A binder for this site on TusB, a sulfur transfer complex subunit from Pasteurellaceae, has a mixed chemical problem to solve. Hydrophobic side chains lie among acidic ones, across helices, strands and loops, and any polar group that gets covered needs a partner to replace the water it loses.

Target sequence: MLYTFSQAVYDKNELNRYFQYMNEDDAVVLWQDGVLLAIKETDLLAESKAPIYVLDTDVQARGLVDLINDNWLISSDDLTELTNEVTPQFAL

The binder is a 125-residue nanobody, starting from: QVQLVESGGGVVQTGDSLMLSCTVSGHISPRRVIGWFRQTPRKQREFVAAIPVLTGRTIYGNSVKGRFTVSRDNAKNMVYLRMNSLKPEDTAVYFCAVAAKGNGPEVTEEEVAYWGQGTQVTVSS

A model of the two together, with the target as the first chain:
Amino acid sequence: MLYTFSQAVYDKNELNRYFQYMNEDDAVVLWQDGVLLAIKETDLLAESKAPIYVLDTDVQARGLVDLINDNWLISSDDLTELTNEVTPQFAL
Amino acid sequence: QVQLVESGGGVVQTGDSLMLSCTVSGHISPRRVIGWFRQTPRKQREFVAAIPVLTGRTIYGNSVKGRFTVSRDNAKNMVYLRMNSLKPEDTAVYFCAVAAKGNGPEVTEEEVAYWGQGTQVTVSS
Repeated sequence: MLYTFSQAVYDKNELNRYFQYMNEDDAVVLWQDGVLLAIKETDLLAESKAPIYVLDTDVQARGLVDLINDNWLISSDDLTELTNEVTPQFAL
Repeated sequence: QVQLVESGGGVVQTGDSLMLSCTVSGHISPRRVIGWFRQTPRKQREFVAAIPVLTGRTIYGNSVKGRFTVSRDNAKNMVYLRMNSLKPEDTAVYFCAVAAKGNGPEVTEEEVAYWGQGTQVTVSS
């Protein structure tokens, strides 16, 4: 399952439950304001069983390039490939 | 099913360069990484370098950063490890690996799904 996070703030209990359900066959995309989770929830994301991906254009638009783990960044073309390979999607 | 076959190992002298190759067969999910580990007789397998299938943003172990380069040729289904400025401490069996993409600074042995058979690299003084 592809989990897409678009908001800067989530209920902490719900956020923890989503990451508890995830496994290595899932993936996480942070995009729009959701890129802020890469700064606010660093420990949760680092311990995620699912790989974390952050859309580079949304990071750049918010001036966050120097604050986000470069290893997590993806392009728009990468996101398209990911959405074709990881199904279904769960938008948050 | 994924199969990994390493080649290019051998005996070289301190300061030499060497390039290892890994032939990768089968489908590799964009969520995975392809990379290299090494093992000496006394130690657990050490992470060397990896390249994520999706992004190509290479990851290096601290002991090899600046000396080793991992690269991928998608058309040939090959992953390479170029090793420059070799030291006796680089002597090991080098394994090609396919792993889940972790979110830490290195790939761990526990994240590996597929191993090659390994190729010996020996660096003499």

All structures and binding effects here come from prediction, not measurement. Numbering is sequential along each chain rather than following an antibody scheme. Mutated residues always belong to the binder, and each variant is built on and compared with the current lead, initially the starting design.

## Variant 1: position 104

With threonine in place of Gly104, the binder's predicted hold is essentially unchanged. This CDR3 glycine has no stable contact, and threonine only grazes target Ala46. The starting design stays the lead.

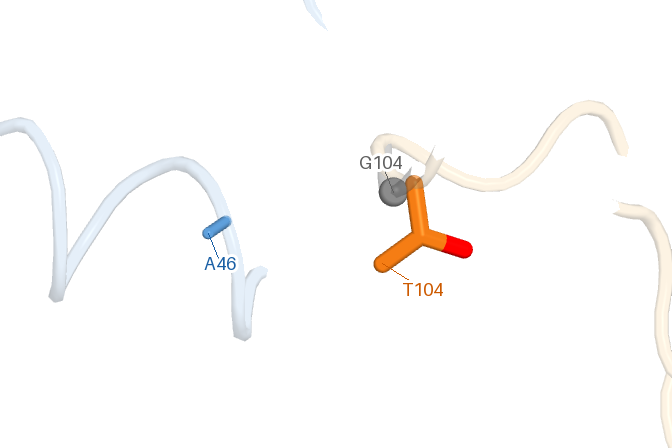
Threonine in place of Gly104 near target Ala46, with the old side chain gray, the new one orange and target residues blue. Here and below, any dashes link polar atoms that lie close in one sampled model; the text goes by what most predictions agree on, which may be fewer bonds.

## Variant 2: position 55

Here serine in place of Thr55 is examined, and predicted binding is greatly enhanced. Both CDR2 residues only brush target Leu73, Ile74 and Asp78. Elsewhere, binder Arg31 gains a backbone hydrogen bond to target Tyr53, and binder Arg32 a salt bridge to target Asp25, though CDR3 loses some packing. Shedding a methyl group may let the binder seat better. This becomes the current lead.

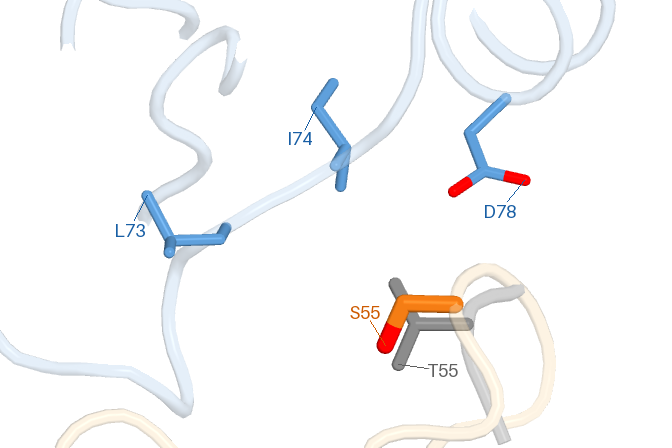
Serine in place of Thr55, with target Leu73, Ile74 and Asp78.

## Variant 3: position 101

In the modelling, leucine in place of Lys101 appears to compromise binding severely. The CDR3 lysine lies against target Ser48, Lys49 and Pro51, whereas leucine yields no reliable pose. That loop probably suits a long side chain with a polar tip.

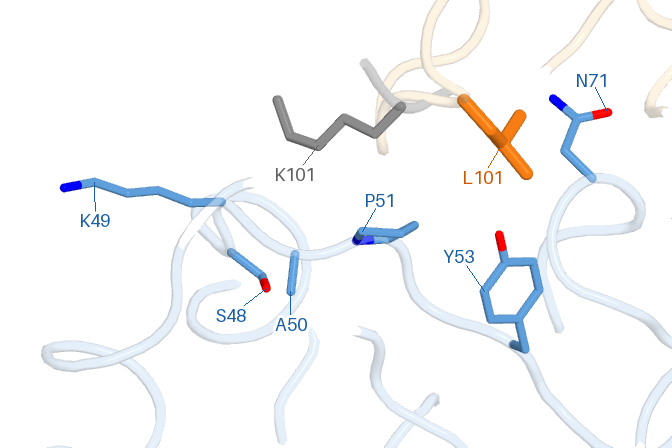
Leucine in place of Lys101, with target Ser48 to Pro51, Tyr53 and Asn71.

## Variant 4: position 54

The predicted effect on affinity of asparagine in place of Leu54 is strongly detrimental. This CDR2 leucine packs against target Tyr53, Asp78, Glu81 and Leu82; with asparagine, the binder cannot be placed confidently. An amide is likely a poor match for the aromatic and aliphatic surfaces here.

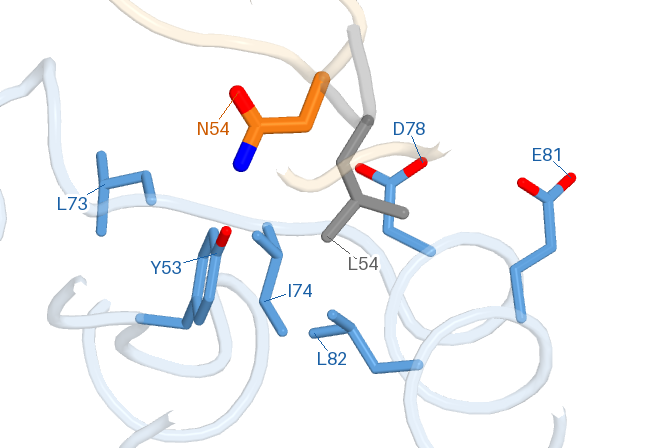
Asparagine in place of Leu54, with target Tyr53, Asp78, Glu81 and Leu82.

## Variant 5: position 55

I'd call valine in place of Ser55 a heavy loser for predicted binding. The pose shifts, and valine occupies the target patch that binder Leu54 covers in the lead. Binder Arg31 loses its contacts with target Ala27, Tyr53 and Val86. The added packing apparently comes at the cost of a better arrangement.

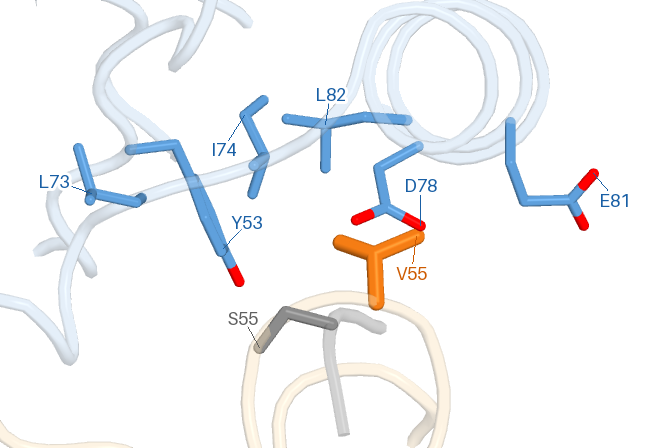
Valine in place of Ser55, with target Tyr53, Asp78, Glu81 and Leu82.

## Variant 6: positions 31 and 104

With glycine in place of Arg31 and threonine in place of Gly104, the modelled hold loosens sharply. No dependable pose remains. In the lead, CDR1's Arg31 bonds to target Asp25 and Tyr53 and packs against Ala27, Pro51 and Val86, while binder Gly104's backbone bonds to target Asn71. Losing arginine is the likelier cause, but threonine was tolerated only on an earlier lead.

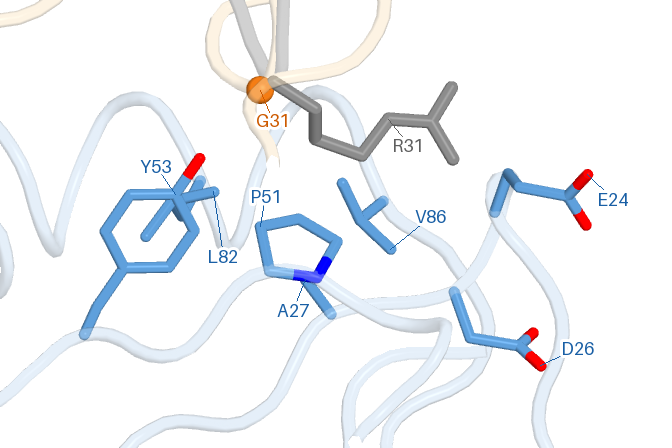
Glycine in place of Arg31, with target Ala27, Pro51, Tyr53 and Val86.

## Variant 7: positions 57 and 105

Tyrosine in place of Arg57 and leucine in place of Pro105 are examined together, and predicted binding is greatly diminished. CDR2's Arg57 forms a salt bridge with target Asp70 and bonds to the Leu73 backbone; CDR3's Pro105 skims target Asn71. The variant has no trustworthy pose, which could reflect lost polar contacts, altered loop shape or both.

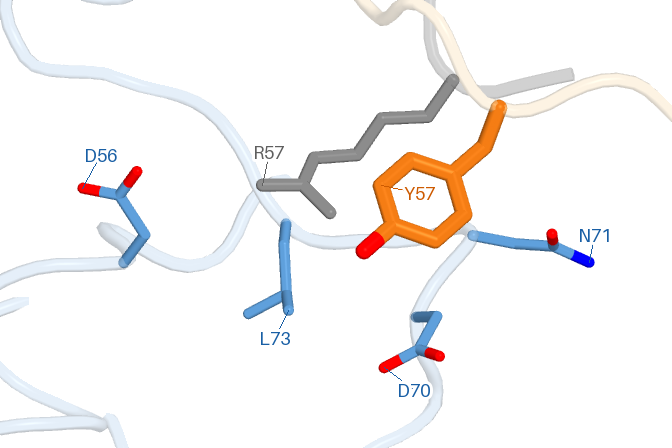
Tyrosine in place of Arg57, with target Asp70, Asn71 and Leu73.

## Variant 8: position 52

As computed, lysine in place of Pro52 appears to boost binding. This CDR2 proline makes no lasting contact, while lysine packs against target Asn71 and donates a hydrogen bond to its backbone. Binder Lys101 also gains a bond to target Ser48, although binder Arg57 loses its salt bridge. This is the new lead.

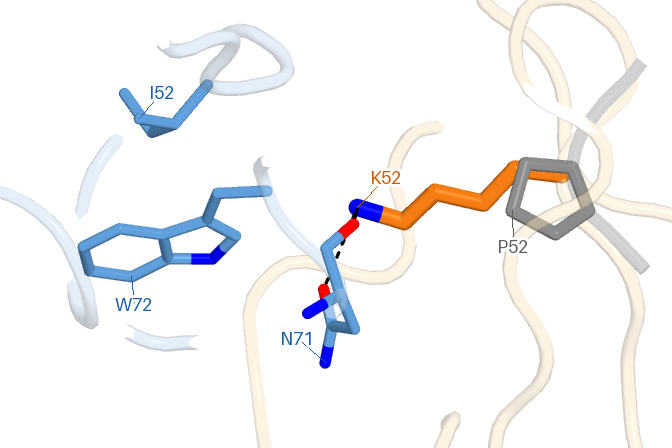
Lysine in place of Pro52, with target Ile52, Asn71 and Trp72.

## Variant 9: positions 28 and 101

The expected effect on affinity of valine in place of Ile28 plus arginine in place of Lys101 is beneficial. Neither residue at CDR1 position 28 engages the target steadily. Arginine keeps the bond to the target Ser48 backbone and extends packing to Ala50. That is a plausible explanation, but neither mutation is tested alone. Both carry forward.

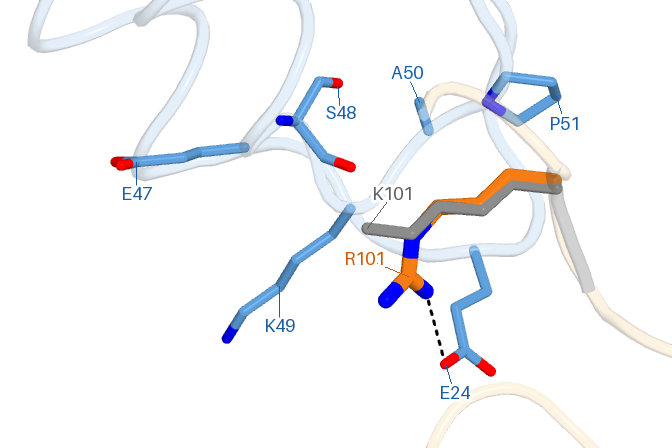
Arginine in place of Lys101, with target Ser48, Lys49, Ala50 and Pro51.

## Variant 10: positions 32 and 55

I'd call histidine in place of Arg32, together with asparagine in place of Ser55, a loser for predicted binding. Histidine gives up CDR1's salt bridge to target Asp25 and its bond to the Glu24 backbone. Asparagine adds hydrogen bonds to target Leu73 and Asp78, yet the pair falls short, and the blame cannot be divided.

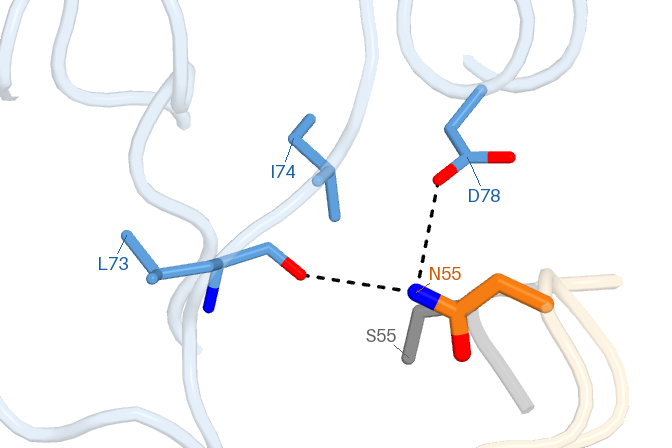
Asparagine in place of Ser55, with target Leu73, Ile74 and Asp78.

## Variant 11: position 54

With methionine in place of Leu54, the predicted hold loosens considerably. Methionine retains target Tyr53, Asp78 and Leu82 but misses Glu81, and binder Arg32 loses its polar contacts. Hydrophobicity alone seems insufficient; leucine's branched shape probably matters.

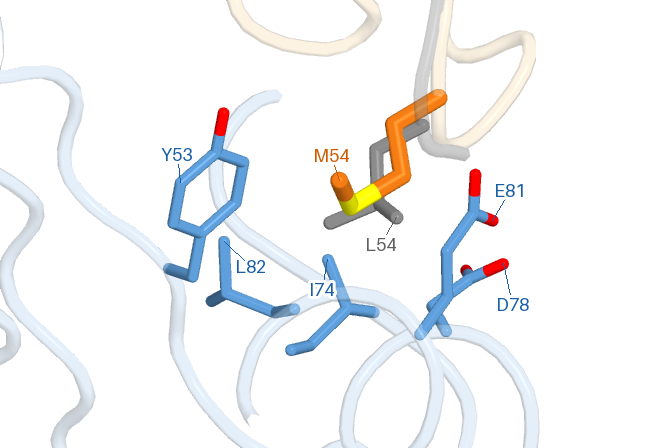
Methionine in place of Leu54, with target Tyr53, Asp78, Glu81 and Leu82.

## Variant 12: position 52

Here tyrosine in place of Lys52 is examined, and modelled binding is diminished. The ring still packs against target Asn71, but the backbone hydrogen bond disappears. That suggests lysine's flexible, donating tip is worth more than bulk.

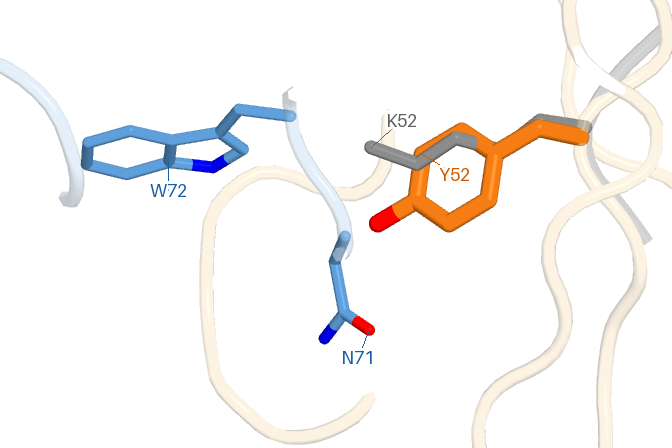
Tyrosine in place of Lys52, with target Asn71 and Trp72.

## Variant 13: position 100

By prediction, serine in place of Ala100 appears to be neutral. The CDR3 alanine lightly touches target Glu24 and Pro51, and serine rests against Glu24 without forming a hydrogen bond. The lead keeps alanine.

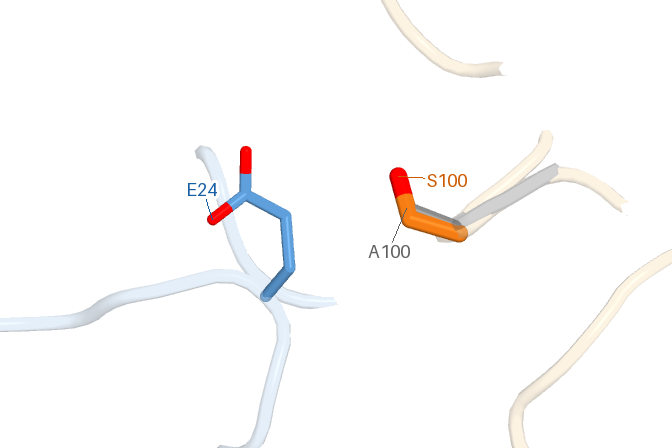
Serine in place of Ala100, with target Glu24.

## Variant 14: position 31

The computed effect on affinity of tyrosine in place of Arg31 is very detrimental. Tyrosine preserves much of the packing and the backbone bond to target Tyr53, but loses Ala27 and the hydrogen bond to the Asp25 backbone. Arginine's reach and positive charge probably suit this acidic loop better.

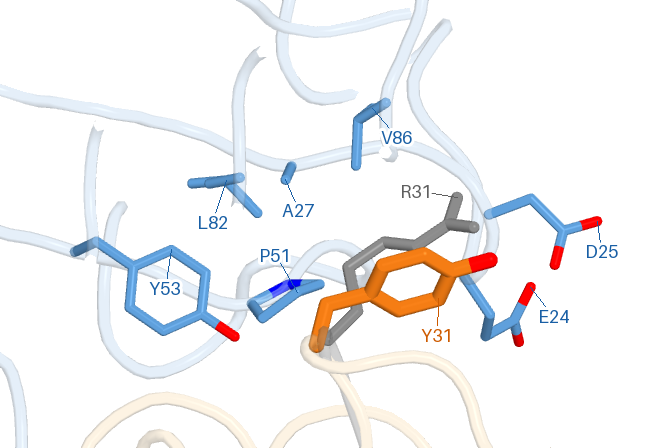
Tyrosine in place of Arg31, with target Asp25, Ala27, Pro51, Tyr53 and Val86.

## Variant 15: position 55

I'd call leucine in place of Ser55 a major loser in the predictions. Serine's light touch on target Leu73, Ile74 and Asp78 gives way to no credible pose. As with threonine and valine, crowding is a reasonable inference.

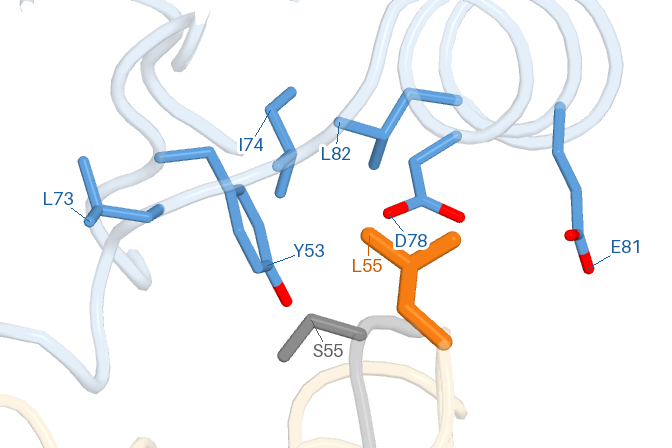
Leucine in place of Ser55, with target Leu73, Ile74 and Asp78.

## Variant 16: positions 31 and 55

With tyrosine in place of Arg31 and alanine in place of Ser55, the expected hold is much looser. Tyrosine loses target Asp25 and Ala27, while alanine packs against target Ile74. Tyrosine alone already causes a large predicted loss, so alanine's own effect remains unknown.

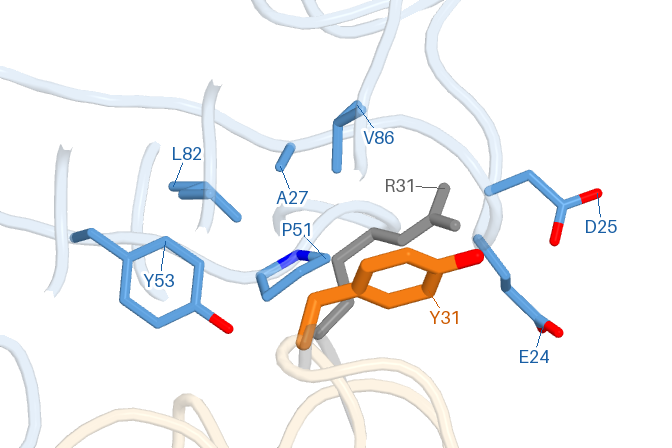
Tyrosine in place of Arg31, with target Asp25, Pro51, Tyr53 and Val86.

## Variant 17: position 100

Here methionine in place of Ala100 is examined, and predicted binding is largely unaffected. Methionine leans on target Glu24, while binder Arg31 loses its backbone bond to target Tyr53. This position seems to have room but little to gain, and alanine stays.

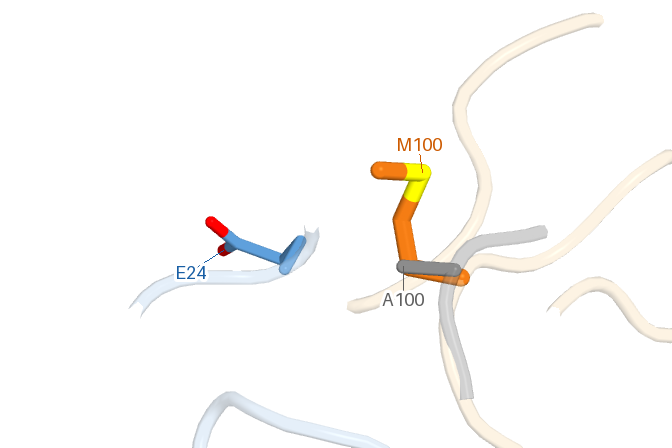
Methionine in place of Ala100, with target Glu24.

## Variant 18: position 30

In the models, leucine in place of Pro30 appears to be neutral. The CDR1 proline packs against target Glu85; leucine adds Glu81 and a backbone bond to Glu85. New salt bridges form elsewhere, while binder Leu54 loses target Glu81. The contacts do not explain the lack of gain, and the lead stands.

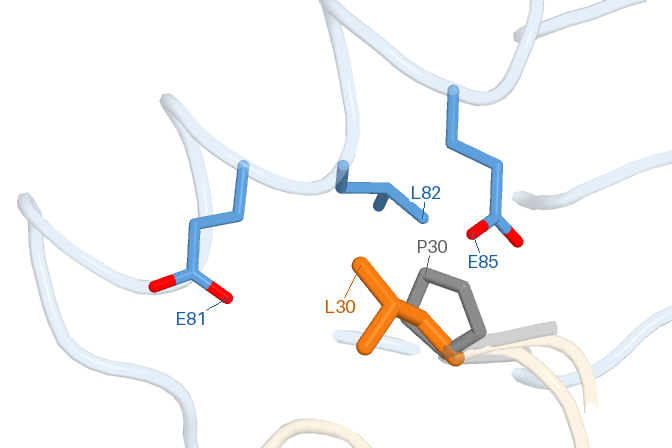
Leucine in place of Pro30, with target Glu81, Leu82 and Glu85.

## Variant 19: position 104

The predicted effect on affinity of phenylalanine in place of Gly104 is strongly detrimental. Glycine grazes target Asn71, whereas the ring packs against Asn69. The contacts give no clear cause, though such bulk may strain CDR3.

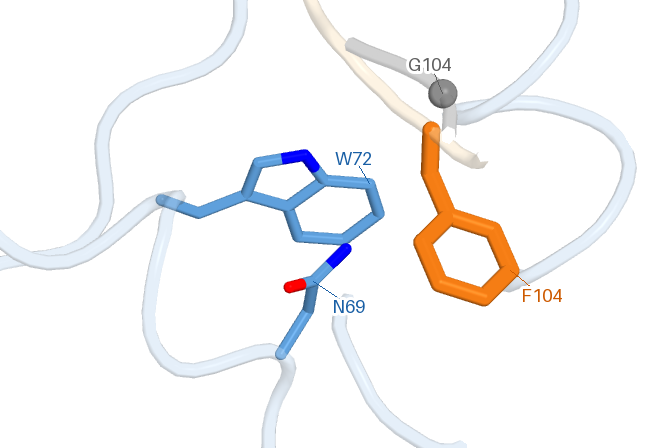
Phenylalanine in place of Gly104, with target Asn69 and Trp72.

## What this target wants

The best design is variant 9, which combines Val28, Lys52, Ser55 and Arg101. It has a confidently modelled interface and is predicted to bind far better than the start.

Final sequence: QVQLVESGGGVVQTGDSLMLSCTVSGHVSPRRVIGWFRQTPRKQREFVAAIKVLSGRTIYGNSVKGRFTVSRDNAKNMVYLRMNSLKPEDTAVYFCAVAARGNGPEVTEEEVAYWGQGTQVTVSS

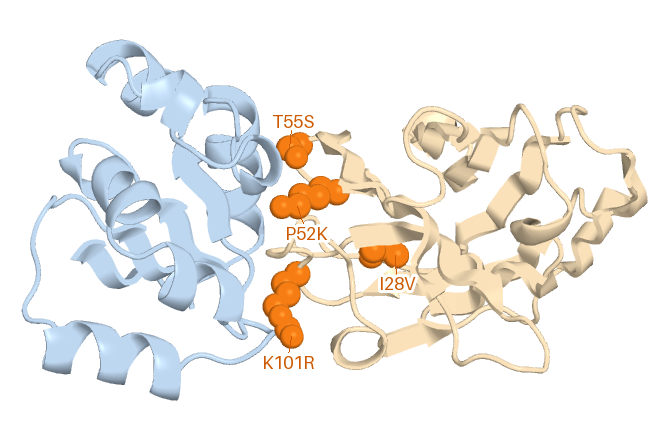
The final complex, with the target pale blue, the binder pale orange and side chains that differ from the start as orange spheres.

The predictions favor long, basic side chains that reach the target's backbone: binder Arg31 at target Asp25, Lys52 at target Asn71, and arginine or lysine at 101 by target Ser48. Binder Arg32, paired with target Asp25, and Arg57, bonded to target Asp70 and Leu73, look worth keeping, though each is changed only alongside another mutation. Binder Asn103, never mutated, bonds to the backbone of target Ser48, Ala50 and Ile52.

They also favor leucine at binder position 54, against target Tyr53 and Leu82, with a small serine beside it at 55. Binder positions 30 and 100 tolerate the substitutions tried. The changes to avoid are larger side chains at 55, tyrosine at 31 or 52, leucine at 101 and phenylalanine at 104. Extra contacts alone do not reliably improve predicted binding here.